# Mutations at the interface of a nanobody and a NifU family protein

The target was a NifU family protein from Actinomycetota.

Target sequence: MLDEATIVLALDEVRSLVQADGGDMELVGLDADSVRLRLVLEGASCEECVMPRDFLEQIALDVLKRNVPGVAAVSIDDPREHPGYVPSEH

Starting nanobody binder, numbered sequentially along the chain: QLQLVESGGGLVQPGGSLRLSCEASGFTVSSSAMYWYRQAPGKQRELVAFINRKGYTAYADSVKGRFTISRDNAKNTVYLQMNSLRPEDTAIYYCAKPARIDGIPGEYWGKGTPVTVSS

Here is the predicted structure of the unmutated complex.
């Protein structure tokens, strides 16, 4: 069973990756062994400079597994992959 | 034309050090995030180091404390300093940057530089 408070603390390391460009990462939900996240880009100065979704997922999974026993998967909702996406700076 | 050319790989003994270079052309390295990846035989490529436009860095747990990514904007070059090398660091190392390919997020990759850590 995944503990939300421990997950939120571990996510600070992942959030700092995107916060350097003005973005953020949010916890959307927890399943039995999976963590669902959302990438927040509305404040980012270079949205394309933020790591692609599947690589962000690899980093997030590594960080979460190191800090939280039982995490097996991470999924990130990445707005850059949504239909109609337009970078906020233009 | 955008290019990424890695160099500095080779054979090194365990505990040794290497510095990889990634010389860029067609864009300014300070205007982009830059990545180092590696791929060992029979394994998927893995991210080992990342640097954003503002100089913020991140590392895979397996290399944290041993590898350092940096850049020299005057030479338009990104480096990976690898210390305390282990046999499991043996791989082809790739430099990469984010890009859009037909409007879809993707990456440009270099050709790679091989690193072998062996006695």
């Amino acid at each position: 069973m995944l503990d939300e408070a421990t997950i939120v603390l571990a996510l600070d390391e992942v959030r700092s990756l995107v916060q350097a460009d003005g973005g953020d990462m949010e916890l959307v939900g927890l399943d039995a062994d999976s963590v669902r996240l959302r990438l927040v880009l509305e404040g980012a100065s270079c949205e394309e400079c933020v790591m692609p979704r599947d690589f962000l997922e690899q980093i997030a999974l590594d960080v979460l597994k190191r800090n939280v026993p039982g995490v097996a998967a991470v999924s990130i909702d990445d707005p850059r992959e949504h239909p109609g996406y337009v970078p906020s700076e233009h | 034309q955008l290019q990424l050319v890695e160099s500095g790989g080779g054979l090194v003994q365990p505990g040794g050090s290497l510095r990889l270079s990634c010389e860029a052309s067609g864009f300014t390295v300070s205007s982009s995030a830059m990545y180092w990846y590696r791929q060992a035989p029979g394994k998927q490529r893995e991210l080992v180091a990342f640097i954003n436009r503002k100089g913020y860095t991140a590392y895979a747990d397996s290399v944290k404390g041993r590898f350092t990514i940096s850049r020299d904007n005057a030479k338009n070059t990104v480096y990976l300093q690898m210390n305390s090398l282990r046999p499991e660091d043996t791989a082809i190392y790739y430099c990469a940057k984010p890009a859009r390919i037909d409007g879809i997020p993707g990456e440009y990759w270099g050709k790679g530089t091989p690193v072998t850590v062996s006695s």

All structures and binding outcomes described here were computed, not measured.

## CDR2 and its neighbors near target D21 and C49

Trial 1 changed N to K at position 52, in the binder's CDR2, and was disfavored by the calculation. The asparagine had rested against target D21. Lysine might have seemed a natural partner for that acid, but the variant could not be placed reliably, perhaps because the longer side chain lacked room.

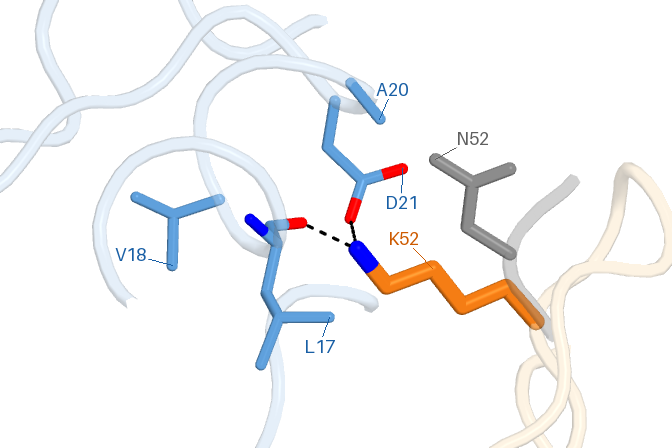
N to K at position 52, with the old side chain gray, the new one orange, and target L17, V18, A20 and D21 blue. Each close-up shows one of several predicted models, with close polar atoms joined by dashes; the description keeps to bonds found in a majority of the models.

Trial 2 combined R to K at position 53, in CDR2, with R to S at position 100, in CDR3. The pair was predicted to be tolerated, without displacing the incumbent, the best design so far. K53 lost the hydrogen bond to target S45, while S100 gave up a salt bridge to target E48 and contact with Y85. The contacts did not explain why these losses cost so little.

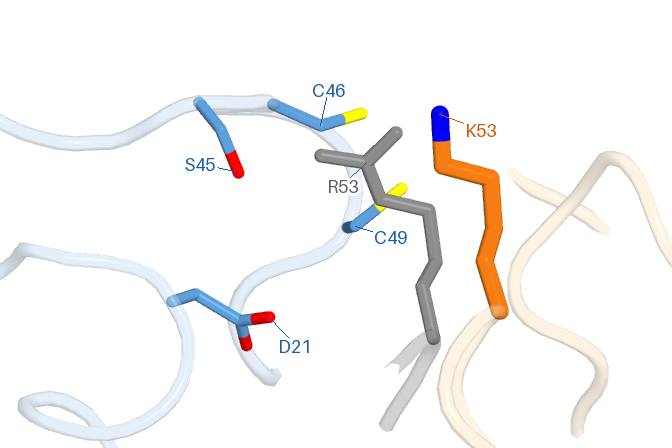
R to K at position 53, beside target D21, S45, C46 and C49.

In trial 3, S to M at position 32, in CDR1, and F to L at position 50, in CDR2, were together predicted to be damaging. Binder S32 had grazed target C49, and F50 had lain against target M51. No dependable binding arrangement emerged, and this trial could not separate the two mutations.

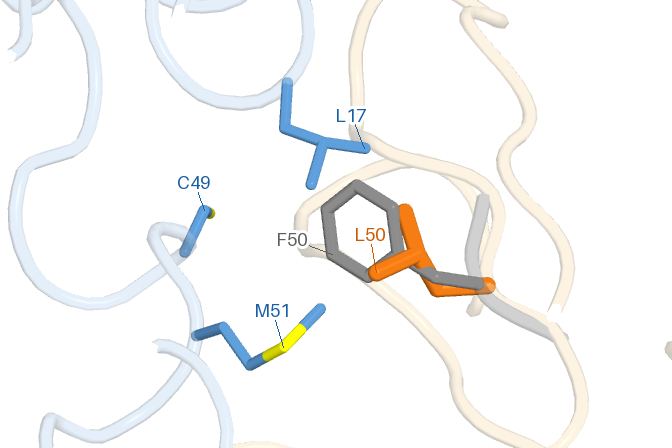
F to L at position 50, overlaid on the earlier pose, with target L17, C49 and M51.

## CDR3 beside target Y85, and the CDR2 turn

Trial 4 changed P to L at position 105, in CDR3, and the calculation favored it. Proline had only just reached target R80, whereas leucine settled against target E48, R80, Y85 and P87. Those rings and the carbon stems of the charged side chains probably offered a good surface for a branched hydrocarbon. This variant became the incumbent.

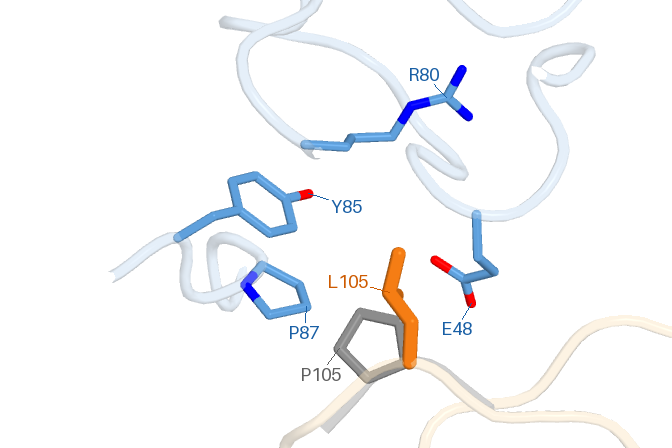
P to L at position 105, with the old binder overlaid on the new pose beside target E48, R80, Y85 and P87.

Trial 5, K to A at position 54 in CDR2, was predicted to be advantageous. Alanine retained little of the lysine's contact with target A20, but binder F50 gained contact with target P52, and binder N52 formed a hydrogen bond to the backbone of target L17. Removing a long, flexible side chain may have let the loop seat better. The incumbent now carried A54 and L105.

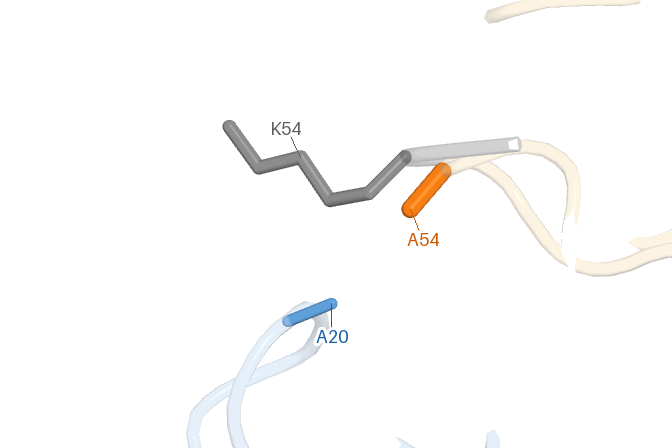
K to A at position 54, next to target A20.

Trial 6 paired R to N at position 53 with G to D at position 103, in CDR3, and was disfavored by the calculation. N53 still met target C49 but lost the arginine's salt bridge to D21 and hydrogen bond to S45. Position 103 went from brushing target V86 and P87 to brushing Y85, and the binder shifted. Either the lost polar contacts or the loss of glycine's flexibility could have mattered.

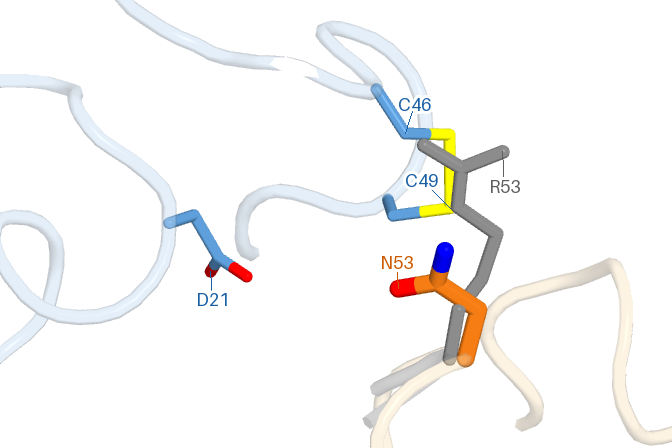
R to N at position 53, with the old binder overlaid on the new pose near target D21, C46 and C49.

## CDR1 and CDR3 around target E48 and C49

Trial 7 changed A to M at position 33, in CDR1, and was predicted to be severely damaging. Alanine had sat against target C49, while methionine met target M51 in a displaced complex. Binder Y35 and Y37 gained contacts, but L47 and F50 lost target P52, and F50 also lost target F55. The larger side chain probably forced this rearrangement.

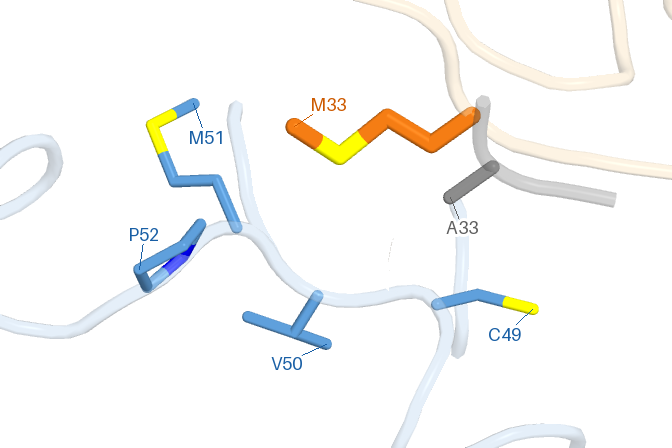
A to M at position 33, facing target C49, V50, M51 and P52.

Trial 8 joined S to L at position 32 with P to K at position 98, in CDR3, and the calculation strongly disfavored the pair. S32 had lightly touched target C49, and P98 had rested on target E48. Although lysine could in principle pair with that acid, the variant had no reliable placement. Crowding at position 32 and loss of the rigid proline were both plausible causes.

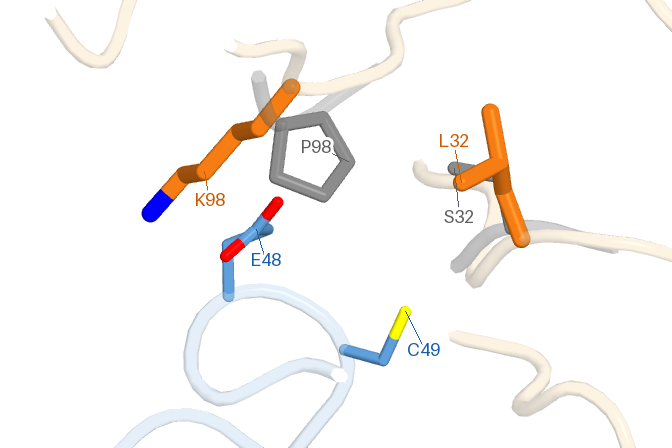
P to K at position 98 and S to L at position 32, with target E48 and C49.

In trial 9, L to Y at position 105 was predicted to be damaging. Tyrosine kept contact with target E48 and R80 and added a hydrogen bond to R80, but no longer lay against Y85 or P87. The binder also moved, losing hydrogen bonds to target L17 and Q58. The rigid ring apparently fitted less well than leucine.

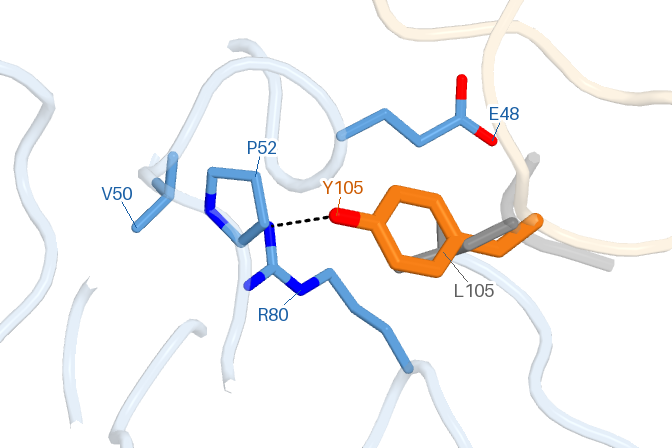
L to Y at position 105, with the old binder overlaid on the new pose beside target E48, V50, P52 and R80.

## CDR2 along target M51 and the F55 helix

Trial 10, Y to W at position 59 in CDR2, was predicted to be neutral, so the incumbent stayed. Tyrosine had skimmed target F55 and Q58, and W59 made a backbone hydrogen bond to Q58. Among other changes, binder K64 traded its hydrogen bond to target Q58 for a salt bridge with D62. Gains and losses seemed to balance.

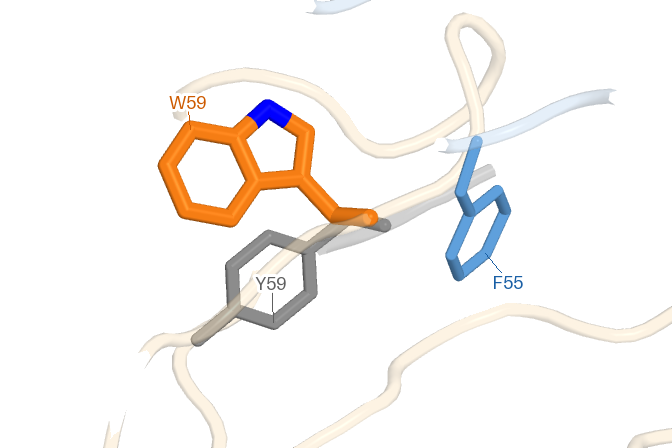
Y to W at position 59, near target F55.

Trial 11 tested F to L at position 50 alone, which was predicted to be tolerated but was not carried forward. Leucine kept contact with target M51 and F55 while losing P52, suggesting that this hydrophobic patch did not require an aromatic partner. That cast suspicion on the methionine at position 32 in trial 3, although the incumbent had changed since then.

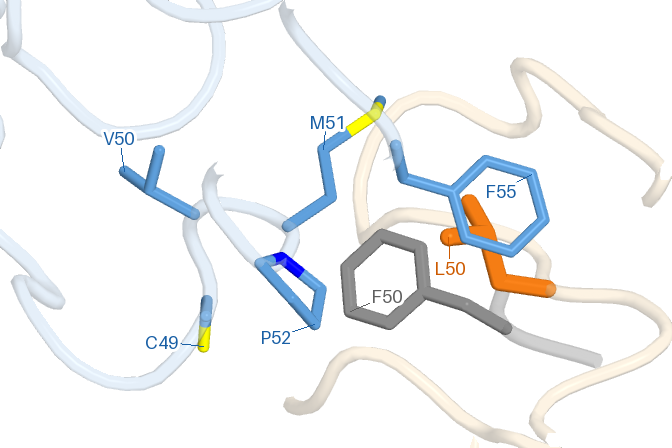
F to L at position 50, with target C49, V50, M51, P52 and F55.

## The loops facing target L17, C49 and Y85

Trial 12 changed L to K at position 105 and was disfavored by the calculation. Lysine made only glancing contact with target R80, Y85 and P87, and formed no salt bridge with E48. Losing leucine's snug fit, perhaps along with placing a positive charge near target R80, was the likely cost.

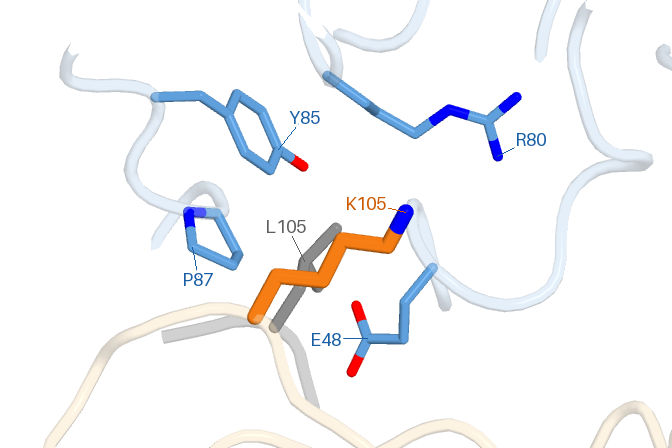
L to K at position 105, among target E48, R80, Y85 and P87.

In trial 13, A to L at position 33 was predicted to be highly damaging. Leucine kept target C49 and also reached M51, but the binder shifted much as it had with methionine. Binder L47 and F50 again lost target P52, and F50 lost target F55. Extra local contact seemed to come at the expense of the surrounding fit.

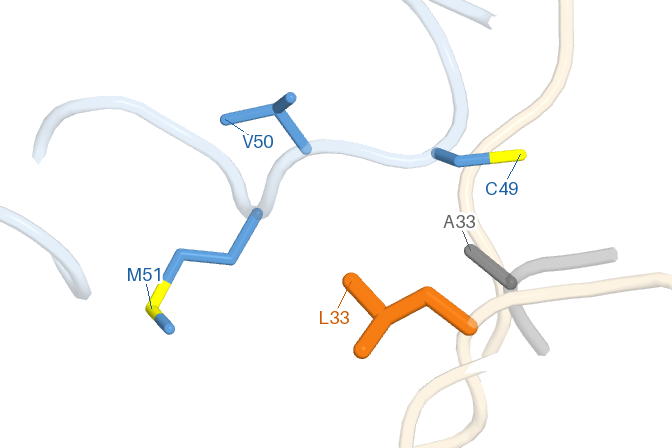
A to L at position 33, facing target C49, V50 and M51.

Trial 14 combined Y to I at position 56, in CDR2, with A to G at position 99, in CDR3, and was favored by the calculation. Isoleucine lay against target L17 as tyrosine had, and glycine, like alanine, scarcely reached target E48. Binder N52 lost its hydrogen bond to the backbone of target L17. These contacts did not explain the gain, and neither mutation could be credited alone. Both joined the incumbent.

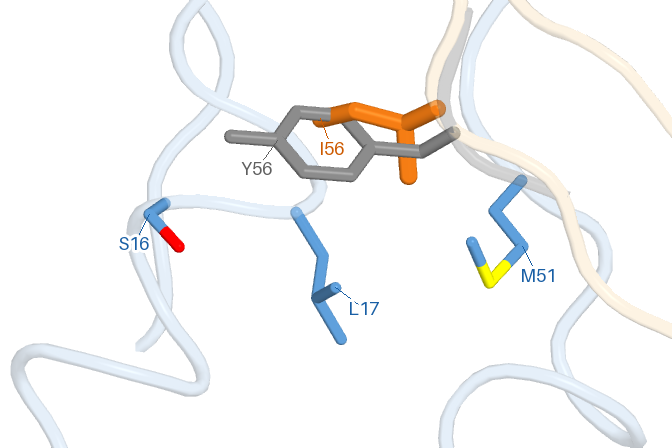
Y to I at position 56, beside target S16, L17 and M51.

Trial 15 changed N to Y at position 52, which the calculation strongly disfavored. Asparagine had made faint contact with target L17, A20, D21 and C49. Tyrosine pressed against target L17 and M51 and hydrogen-bonded to the L17 backbone, but binder F50 lost target P52 and F55. Together with the lysine result, this suggested little room for a large residue.

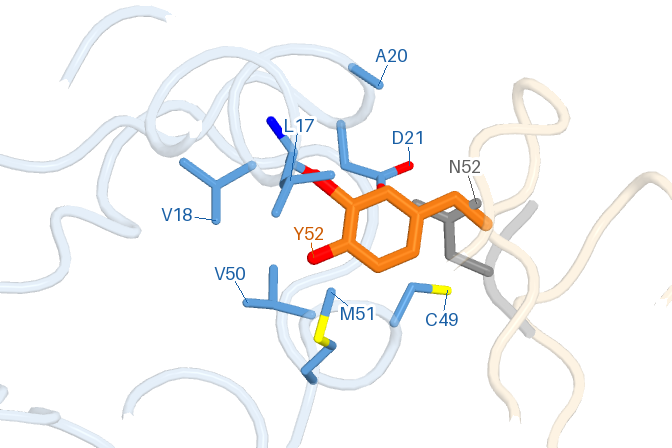
N to Y at position 52, with target residues including L17, D21, C49 and M51.

Trial 16 repeated L to Y at position 105 on the newer incumbent, and was predicted to be severely damaging. Tyrosine retained target E48, R80 and Y85 but lost P87. Elsewhere, binder R53 lost its salt bridge to target D21, while I56 and R100 lost their packing against target L17 and E48, respectively. In both backgrounds, the ring appeared to disturb distant contacts.

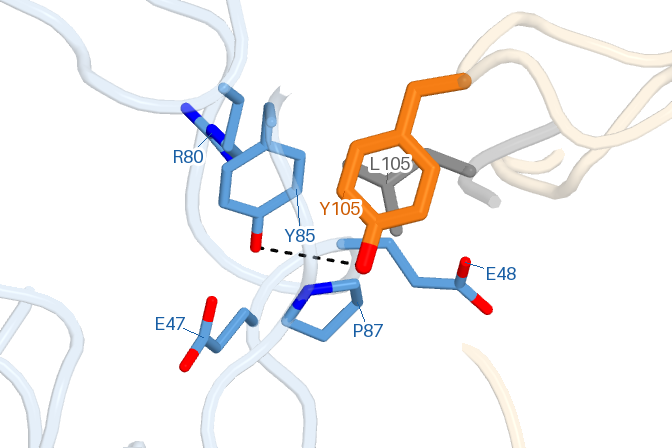
L to Y at position 105, among target E47, E48, R80, Y85 and P87.

In trial 17, Y to M at position 59 was predicted to be tolerated, leaving the incumbent in place. Methionine skirted target F55 and Q58 just as tyrosine had, and binder A60 gained contact with F55. As with tryptophan, the identity of this side chain seemed to matter little.

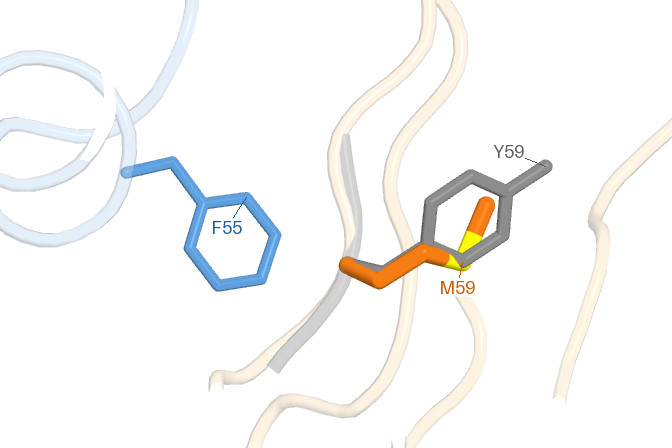
Y to M at position 59, near target F55.

Trial 18, A to V at position 33, was strongly disfavored by the calculation. Valine preserved the contact with target C49, while binder R53 lost its hydrogen bond to target S45. That loss hardly explained so large a penalty, since trial 2 had tolerated it. All three replacements for A33 were larger, which pointed to a tight limit on space.

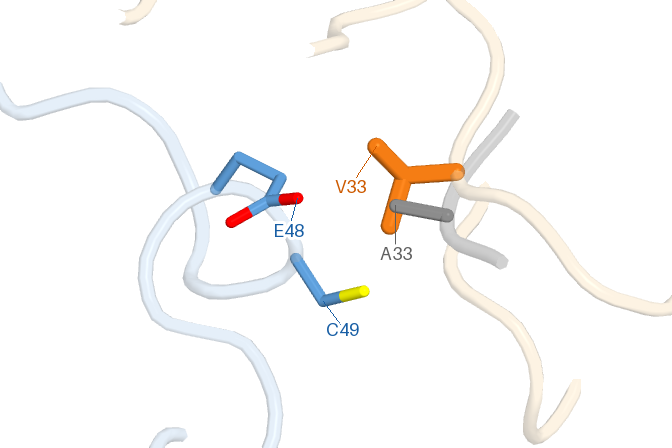
A to V at position 33, beside target E48 and C49.

## The interface as a whole

The best design was the incumbent from trial 14. It carried K to A at position 54, Y to I at position 56, A to G at position 99 and P to L at position 105. The calculation strongly favored it over the start, with moderate confidence in its predicted interface.

Final sequence: QLQLVESGGGLVQPGGSLRLSCEASGFTVSSSAMYWYRQAPGKQRELVAFINRAGITAYADSVKGRFTISRDNAKNTVYLQMNSLRPEDTAIYYCAKPGRIDGILGEYWGKGTPVTVSS

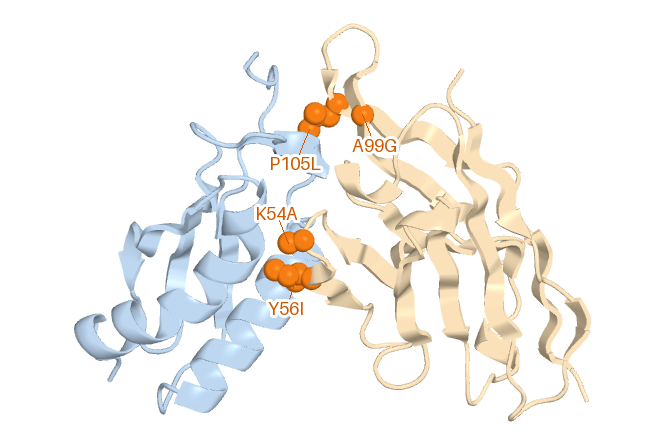
The final complex, with the target pale blue, the binder pale orange and side chains that differ from the start as orange spheres.

The predictions favored a hydrophobic center, with binder Y35, L47, F50 and A58 covering target M51, P52 and F55, and leucine acceptable at position 50. On one flank, they preferred leucine at position 105 against target E48, R80, Y85 and P87, with binder P98 also meeting E48. On the other, they favored alanine at position 54, and isoleucine at position 56 against target L17, though the latter was tested only with G99. Binder R53 and R100 formed modelled salt bridges to target D21 and E48, yet their joint replacement by lysine and serine was tolerated.

The predictions argued against anything larger than alanine at position 33, lysine or tyrosine at positions 52 and 105, and, less certainly, bulk at position 32. Overall, they favored compact side chains near target C49 and hydrophobic contacts that left the rest of the interface in place.